# Designing a minibinder for a PqqD family chaperone

The starting design is an 83-residue minibinder that lays its second strand along a strand of the target, with a helix and its first strand making contact on either side. The target is a PqqD family peptide modification chaperone from Metabacillus, possibly a single domain of it. All structures and binding effects described here come from computation, and none has been measured.

Target sequence: MINKKPVLDYLINIKKAGKDTYLIRGRESWVLNDVAEEVCMLATGKNTVGEMSKLISTKFNEKENVVQDDIKDLLLYFERENIIKF

Starting design: GKLKTLYLYFTLISGEETDGTLPILQFNSDVSKSAIKRILKGFFKIIEDDDDAEVDIEGNTATVRSNGKETTYRIEKEFEEVQ

Structure prediction before any mutation:
Amino acid sequence: MINKKPVLDYLINIKKAGKDTYLIRGRESWVLNDVAEEVCMLATGKNTVGEMSKLISTKFNEKENVVQDDIKDLLLYFERENIIKF
Amino acid sequence: GKLKTLYLYFTLISGEETDGTLPILQFNSDVSKSAIKRILKGFFKIIEDDDDAEVDIEGNTATVRSNGKETTYRIEKEFEEVQ
């Protein structure tokens, strides 16, 4: 998946309430932490998973390989929920 | 640590709202009662346009008072081990 370019489902609305970020699609909703929010913001179809990992590791001052593993797991969940497509 | 996925399910017990599931992605930790209250208040701000919703949690039950109405949910937690 490292070279795939995920795209957020266009039916997803991103809303913020205080420090929490919500994905809203009809009656479905998800609450994101700060890393998951960044993945959604980068899921434009223009960034590979590898590029996301690098950008996020820099932003959160974490090791790139650790971030990459975490993001891969998150993206699999998002795909199962049809939140993203590869 | 590794990211973990926490799912919280809110099943309507009473009130006029339709059943809703509010999955919560929490990485690296469980979710406290105060965090659940914050999340439910934010949810009602978004869906009900109510900045002043009140939330009480007793055991596995959340009661939300919004716009003069009371809605009660059962809270269920599920952890998905990713690795």

On the binder's second strand, Pro23 forms a backbone hydrogen bond with target Val31, while Leu25 rests against target Leu74 and Phe78. The binder's helix covers target Lys15, Ala17, Lys19, Asp20 and Tyr22, and its first strand reaches target Asp70 and Tyr77. Every swap below is made in the binder, starting from the best design so far.

## Phenylalanine 43 to histidine

Phe43, in the binder's helix, lies against target Ser29. With histidine there, computed binding is essentially unchanged, and the starting design stays. His43 hydrogen-bonds to Ser29 and binder Glu48 gains a salt bridge with target Arg27, but binder Leu22 loses target Val31. These gains and losses may cancel.

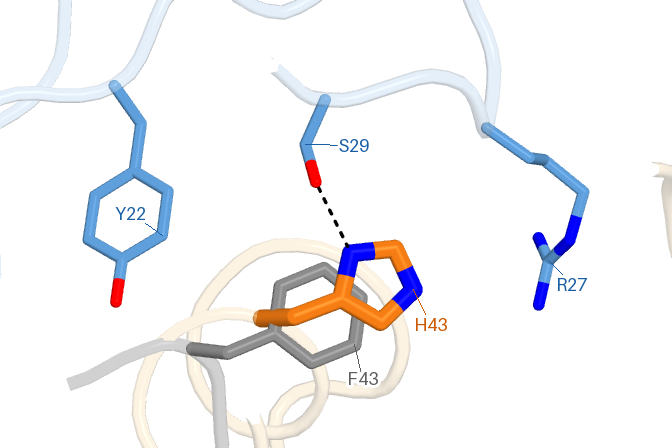
Phenylalanine 43 to histidine near target Tyr22, Arg27 and Ser29, with the old side chain gray, the new one orange and target residues blue. These views use one predicted model apiece and draw its polar contacts as dashes; the discussion ignores those that don't recur across predictions.

## Arginine 38 to histidine, isoleucine 39 to tyrosine, glycine 42 to asparagine

All three sit in the helix. Arg38 forms a salt bridge with target Asp20, close to the like-charged Lys19. Ile39 touches target Val31 and makes a backbone hydrogen bond to Tyr22, while Gly42 grazes target Ala17 and Tyr22. Computed binding goes down, and the swaps are dropped. No reliable pose emerges. Lost charge pairing or crowding could be responsible, but the effects cannot be separated.

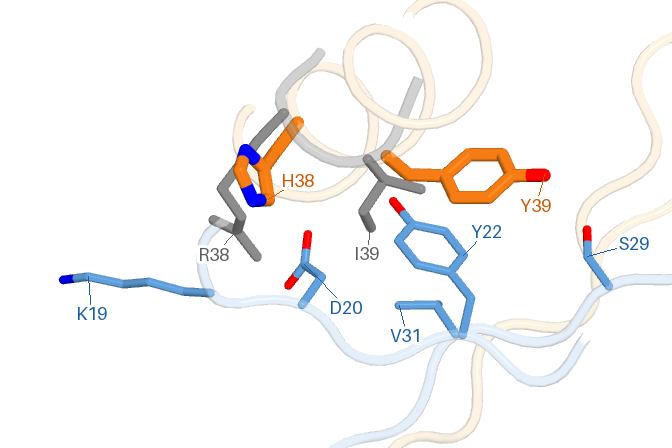
Isoleucine 39 to tyrosine and arginine 38 to histidine, with target Lys19, Asp20, Tyr22 and Val31.

## Glycine 20 to isoleucine

Gly20, in the second strand, has no consistent contact with the target. The swap is predicted to boost binding greatly, making this the best design so far. Ile20 makes no steady contact either, but binder Leu25 gains target Leu32, Leu3 gains target Leu74, and Tyr7 now hydrogen-bonds to target Tyr77. Isoleucine favors strands far more than flexible glycine does, so it may steady the binding edge.

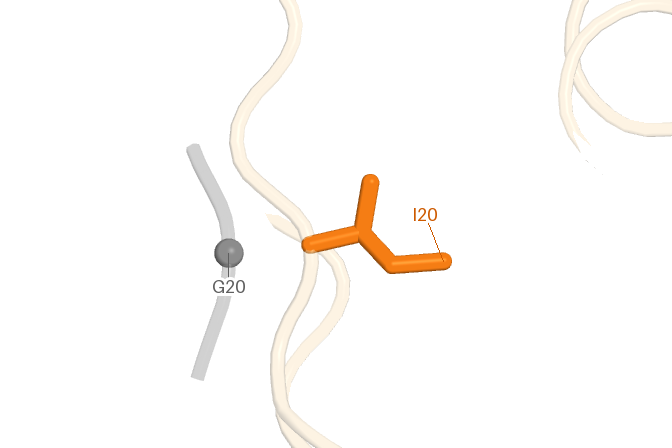
Glycine 20 to isoleucine, with no target residue near enough to draw.

## Glycine 1 to tyrosine, isoleucine 24 to valine, isoleucine 39 to asparagine

Gly1 brushes target Asp70 and Asp73, Ile24 leans on target Val31, and Ile39 bonds through its backbone to target Tyr22. The predicted effect is strongly negative, so none is kept. The complex has no dependable pose. Smaller or more polar side chains may cover Val31 poorly, though the added tyrosine could also contribute.

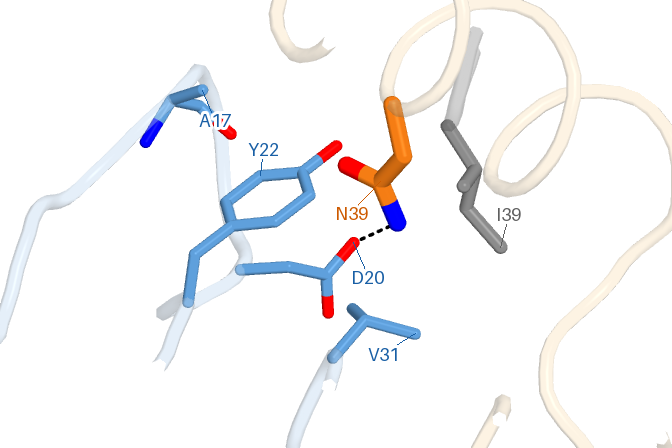
Isoleucine 39 to asparagine, with target Ala17, Asp20, Tyr22 and Val31.

## Lysine 2 to tyrosine, leucine 25 to serine, arginine 38 to methionine

Lys2 only skims target Asp73, and Arg38 pairs with target Asp20. Leu25 makes a backbone hydrogen bond with target Val31 and nestles among Leu32, Tyr77 and Phe78. Computed binding falls sharply, and the design is set aside. Its placement is uncertain. Serine would leave a hydrophobic patch unfilled and methionine cannot form a salt bridge, so either might hurt.

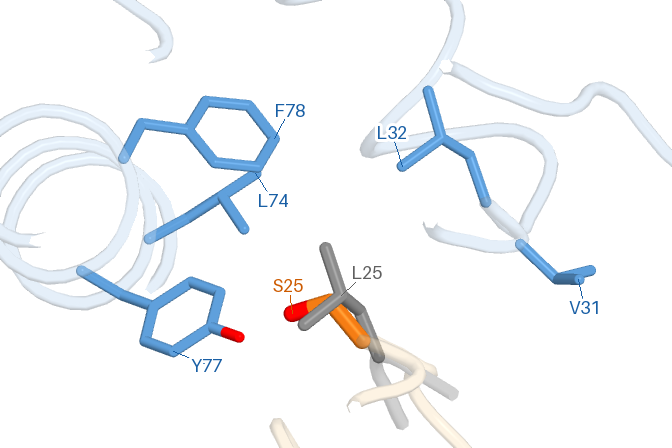
Leucine 25 to serine, with target Val31, Leu32, Leu74, Tyr77 and Phe78.

## Arginine 38 to histidine

Here the only change is to Arg38, which sits by target Lys19 and pairs with Asp20. This is predicted to diminish binding greatly, and arginine stays. No trustworthy pose remains. Histidine is shorter and mostly uncharged, which suggests that reaching Asp20 with a positive charge outweighs any repulsion from Lys19.

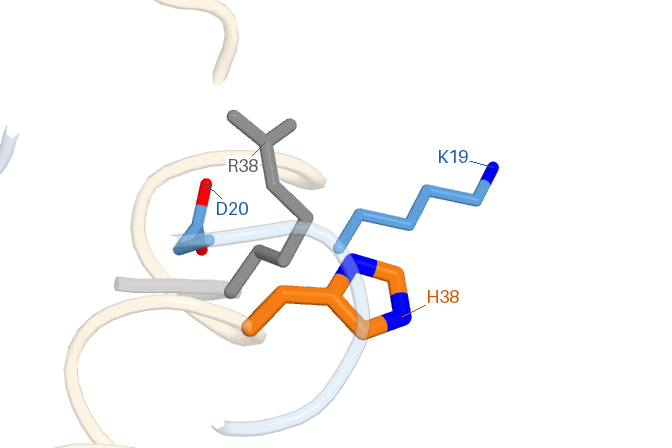
Arginine 38 to histidine beside target Lys19 and Asp20.

## Leucine 3 to phenylalanine

Leu3, in the first strand, touches target Leu74 and Tyr77. Computed binding goes up substantially, and the swap joins Ile20 in the best design so far. The pose shifts, placing Phe3 against target Val35, Phe60, Glu62, Val67 and Asp70, with a backbone hydrogen bond to Asp70. Binder Lys2 gains a salt bridge with target Glu62, although binder Pro23 loses its backbone bond with target Val31. The larger ring probably buries more hydrophobic surface.

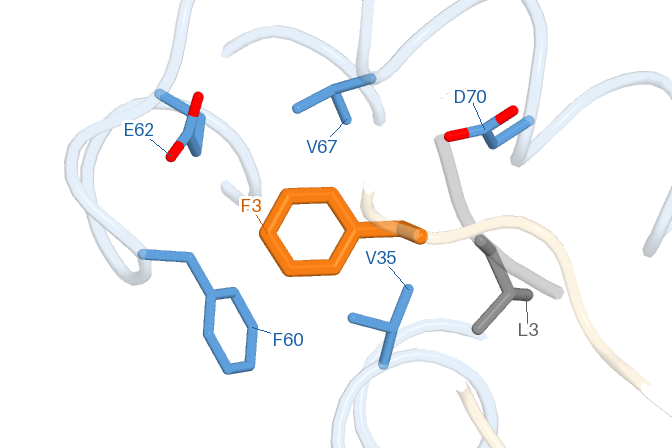
Leucine 3 to phenylalanine near target Val35, Phe60, Glu62, Val67 and Asp70, with the old binder laid onto the new pose.

## Glutamate 17 to threonine

Glu17 lies in a loop without lasting target contact. The predicted effect is large and negative, so glutamate is retained. Thr17 also stays clear, but the binder moves, losing hydrogen bonds to target Arg27, Asn33 and Asp70. Local contacts do not explain why.

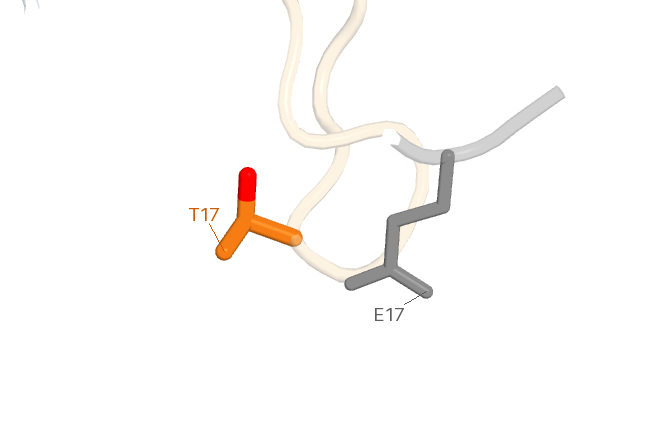
Glutamate 17 to threonine, with the old binder laid onto the new pose and no target residue close enough to show.

## Isoleucine 47 to tryptophan

Ile47, in the helix, makes slight contact with target Ile24. Tryptophan is predicted to diminish binding sharply and is not adopted. It reaches target Ile24 and Arg27, but the pose changes: binder Phe3 leaves target Val35 for Asp73, Leu74 and Tyr77, and binder Lys2 loses target Glu62. The new local contact may come at the expense of the overall fit.

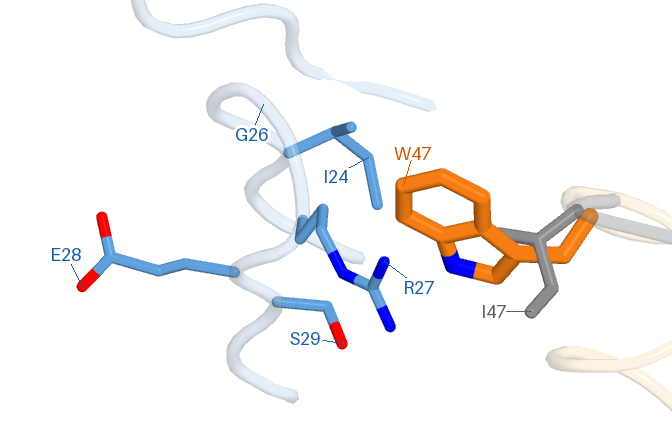
Isoleucine 47 to tryptophan, with target Ile24, Arg27 and Ser29.

## Phenylalanine 27 to alanine, arginine 38 to methionine, phenylalanine 43 to tyrosine

Phe27 grazes target Asn33, Arg38 pairs with target Asp20, and Phe43 rests on target Tyr22 with a backbone hydrogen bond to it. Computed binding drops steeply, and all three are discarded. In a shifted pose, Ala27 has no steady partner, Met38 merely brushes Tyr22, and Tyr43 touches target Ser29. Losing the Asp20 salt bridge is a plausible cause, though it is not isolated here.

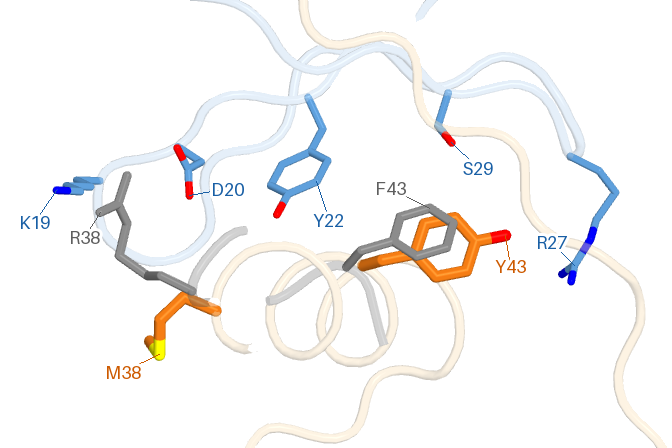
Phenylalanine 43 to tyrosine and arginine 38 to methionine, with target Lys19, Asp20, Tyr22 and Ser29.

## Phenylalanine 43 to leucine

Phe43 meets target Tyr22 through both close contact and a backbone hydrogen bond. Leucine has a strongly negative predicted effect, so phenylalanine remains. Leu43 preserves both interactions, yet the binder shifts and loses hydrogen bonds to target Arg27, Asn33 and Asp70. Since histidine was tolerated in the starting design, a flat ring may help seat the helix.

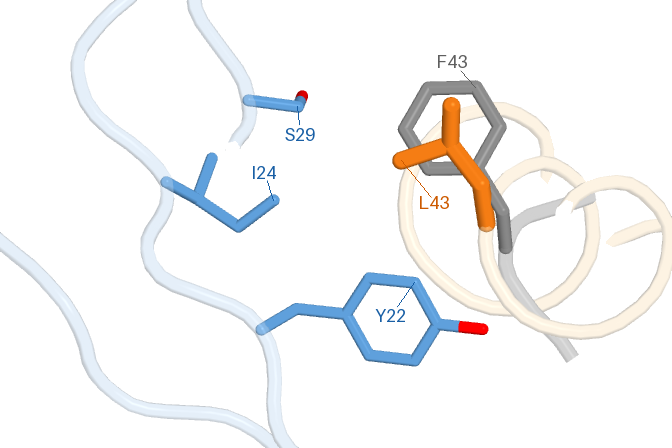
Phenylalanine 43 to leucine near target Tyr22, Ile24 and Ser29.

## Aspartate 19 to glutamate, asparagine 28 to serine, glycine 42 to glutamate

Asp19 holds target Arg27 by a salt bridge and a backbone hydrogen bond. Asn28 hydrogen-bonds to target Asn33 and Asp34, and Gly42 skims target Ala17 and Tyr22. Computed binding goes far down, and the set is rejected. No pose is well supported. Glu42 might crowd the surface or repel target Asp20, but the other swaps could also disturb polar contacts.

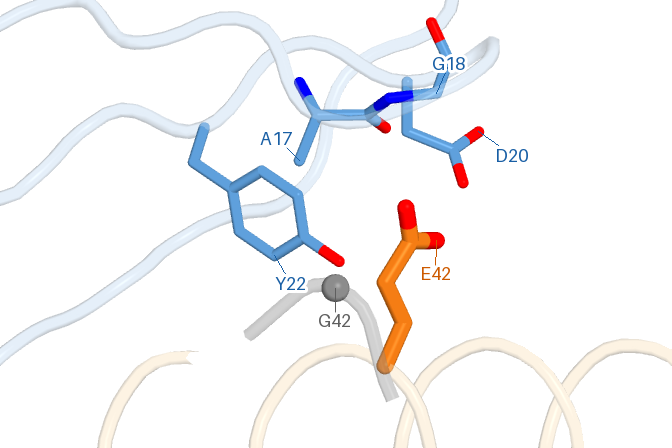
Glycine 42 to glutamate, with target Ala17, Gly18, Asp20 and Tyr22.

## Aspartate 19 to threonine

Asp19, in the second strand, is the salt-bridge partner of target Arg27. Replacing it with threonine is predicted to diminish binding markedly, and the swap is not kept. Thr19 has no steady contact, and as the pose shifts, binder Phe3 loses target Phe60 and Glu62. The charge pair probably helps hold this particular pose.

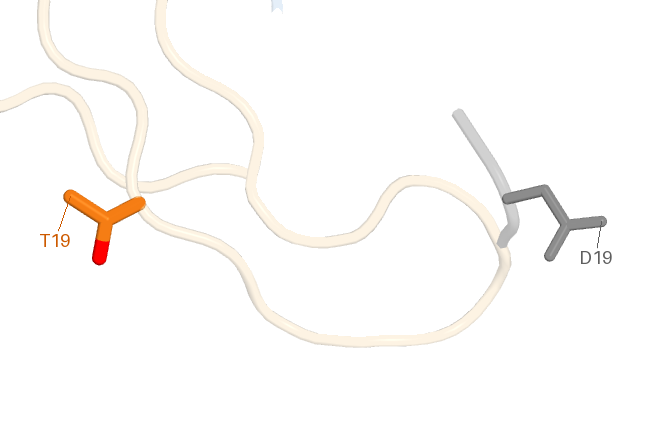
Aspartate 19 to threonine, with the old binder laid onto the new pose and no target residue within drawing range.

## Isoleucine 47 to histidine

Ile47 sits at the fringe of target Ile24. With histidine, computed binding goes down a long way, so isoleucine stays. His47 touches target Ile24 and hydrogen-bonds to Ser29, but the binder moves and its Lys2 loses target Glu62 and Asp70. As with tryptophan, a ring here seems to disturb the wider fit.

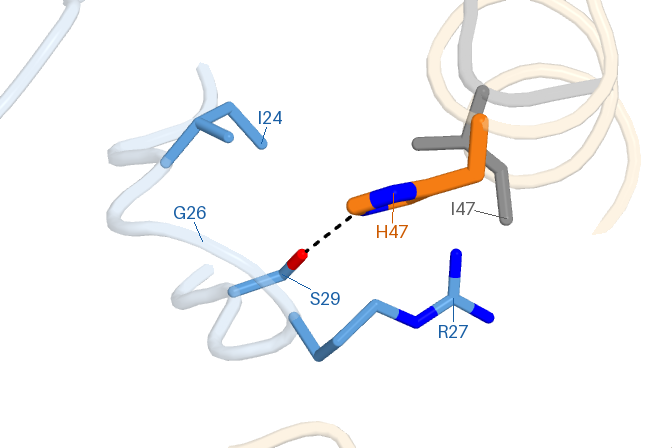
Isoleucine 47 to histidine, with target Ile24, Arg27 and Ser29.

## Tyrosine 7 to serine, proline 23 to arginine, glutamine 26 to proline

Tyr7 lies against target Tyr77, and Pro23 against target Ser29, Trp30 and Val31. Gln26 touches target Leu32 and makes backbone hydrogen bonds with Val31 and Asn33. The predicted effect is heavily negative, and nothing carries forward. In the altered pose, Arg23 pairs its backbone with Ser29 and Val31, but Ser7 loses contact and Pro26 only rests on Asn33. Proline cannot donate a backbone hydrogen bond, which may be part of the cost.

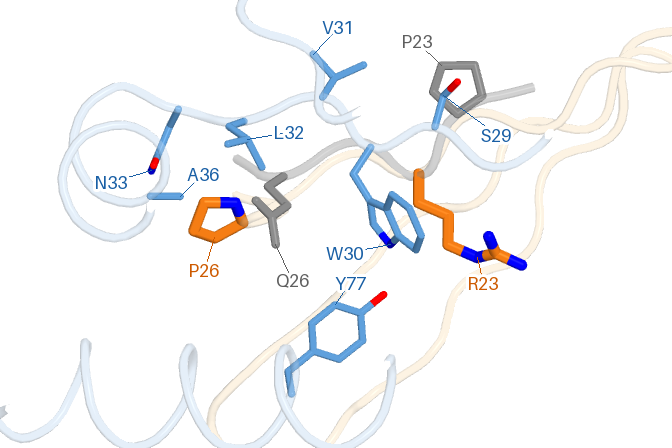
Proline 23 to arginine and glutamine 26 to proline, along target Ser29, Trp30, Val31, Leu32 and Asn33.

## Threonine 5 to valine, aspartate 19 to threonine, glutamate 58 to lysine

Thr5 hydrogen-bonds to target Asn33, Asp19 pairs with target Arg27, and Glu58 has no regular target contact. Computed binding goes up, and all three enter the best design so far. The pose shifts: Val5 meets target Tyr77, Thr19 just brushes Arg27, and Lys58 stays clear. Binder Phe3 now lies on target Asp73, Leu74 and Tyr77, an arrangement also seen with Trp47, so that alone cannot explain the gain. Because Thr19 by itself fared poorly, the benefit probably involves Val5, Lys58 or the combination.

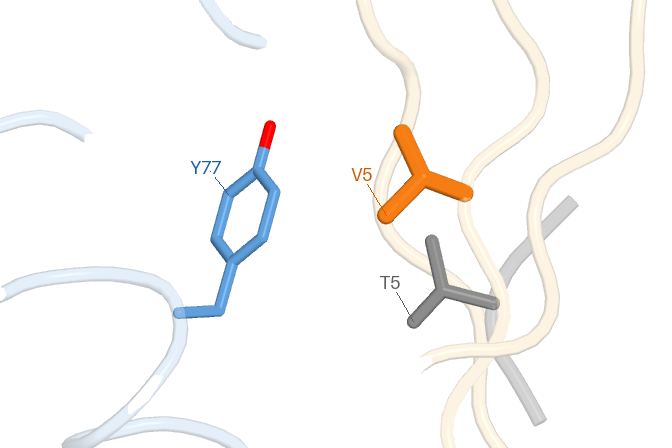
Threonine 5 to valine beside target Tyr77, with the old binder laid onto the new pose.

## Leucine 6 to arginine, glutamate 16 to aspartate, threonine 63 to valine

These residues, in the first strand, a loop and the fourth strand, have no stable target contacts. Together the swaps are predicted to diminish binding severely, and they are dropped. The new side chains make no steady contacts either, yet the binder shifts, its Phe3 and Tyr7 losing their hold on target Tyr77. The cause may lie within the binder's own fold.

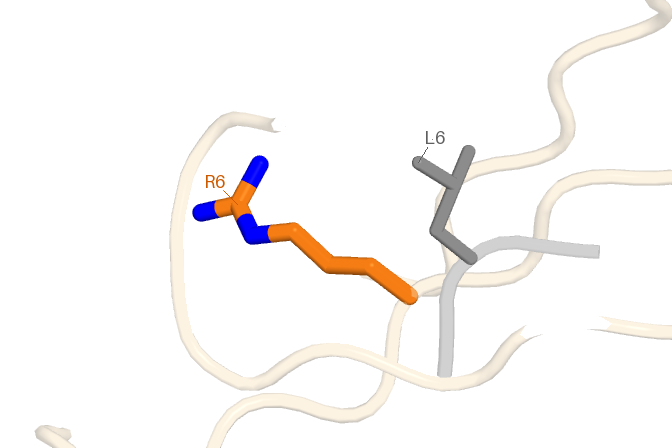
Leucine 6 to arginine, with the old binder laid onto the new pose and no target residue nearby to draw.

## Valine 82 to tyrosine

Val82, near the end of the binder chain, touches target Tyr77. Computed binding holds about level, and valine is kept. Tyr82 maintains that contact and adds a hydrogen bond to target Arg80. A bond at this edge may gain little over bonding to water.

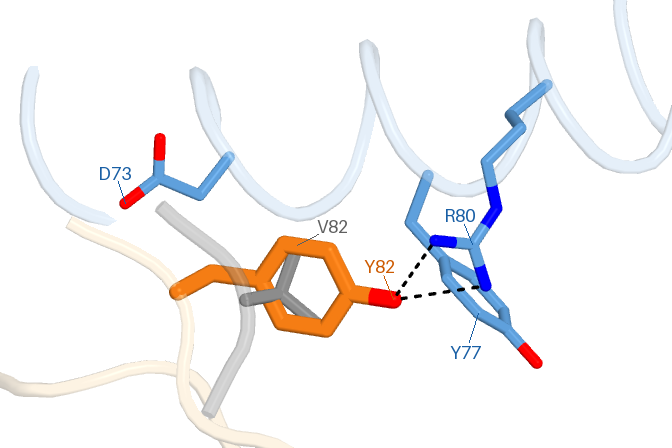
Valine 82 to tyrosine, with target Asp73, Tyr77 and Arg80.

## Isoleucine 39 to leucine, isoleucine 47 to leucine, valine 82 to tyrosine

Ile39 contacts target Tyr22 and Val31, Ile47 now lacks a steady partner, and Val82 touches target Tyr77. The predicted effect is sharply negative, leaving the best design so far in place. Leu39 adds target Asp20, Leu47 reaches target Ile24 and Arg27, and Tyr82 adds target Asp73 and Leu76. However, binder Leu22 loses target Ser29 and Trp30, and binder Phe43 loses its bond to target Tyr22. Tyr82 was neutral alone, so the helix swaps are the likelier cause.

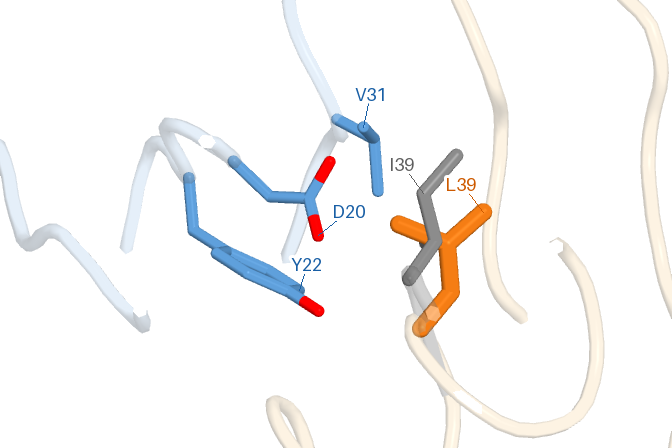
Isoleucine 39 to leucine, with target Asp20, Tyr22 and Val31.

## The final design and what the predictions favor

The best design overall combines Phe3, Val5, Thr19, Ile20 and Lys58. Its computed binding is far above that of the start, and its interface is modelled with confidence.

Final design: GKFKVLYLYFTLISGEETTITLPILQFNSDVSKSAIKRILKGFFKIIEDDDDAEVDIKGNTATVRSNGKETTYRIEKEFEEVQ

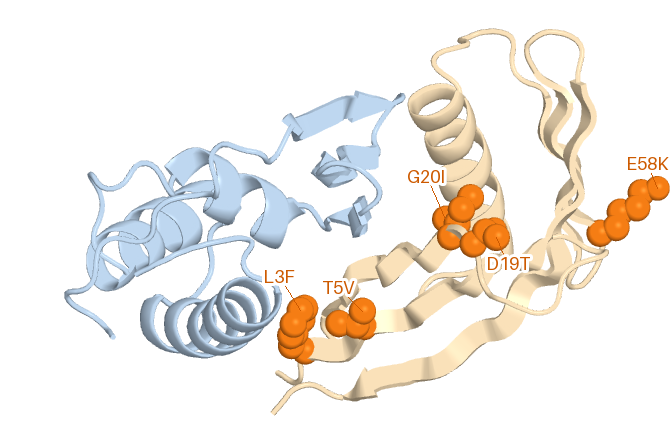
The whole final complex, with the target pale blue, the binder pale orange and side chains that differ from the start as orange spheres.

The predictions favor a firm binder strand paired with target Val31. Binder Leu22, Pro23, Ile24 and Leu25 supply hydrophobic cover for target Trp30, Val31 and Phe78, while Phe27 reaches target Asn33, Val35 and Asp70. Isoleucine is strongly preferred to glycine at binder position 20, probably for its support of this strand.

On one flank, the predictions favor aromatic and hydrophobic groups around target Leu74 and Tyr77. Binder Phe3 has the clearest support, with Val5, Tyr7 and Val82 alongside and Glu80 pairing with target Arg80. On the other flank, they favor a long, positive side chain at binder position 38 for target Asp20, a ring at 43 near target Tyr22 and Ser29, and keeping Ile39 and Ile46 against the target's strands.

Histidine at binder position 38, leucine at 43 and rings at 47 each lower computed binding on their own. Polar residues at 25 or 39, proline at 26 and larger residues at 42 are suspect, but appear only in combinations. Added contacts at the rim often bring no predicted gain, and swaps away from the interface can move the whole binder, so each is best judged by its effect on the entire pose.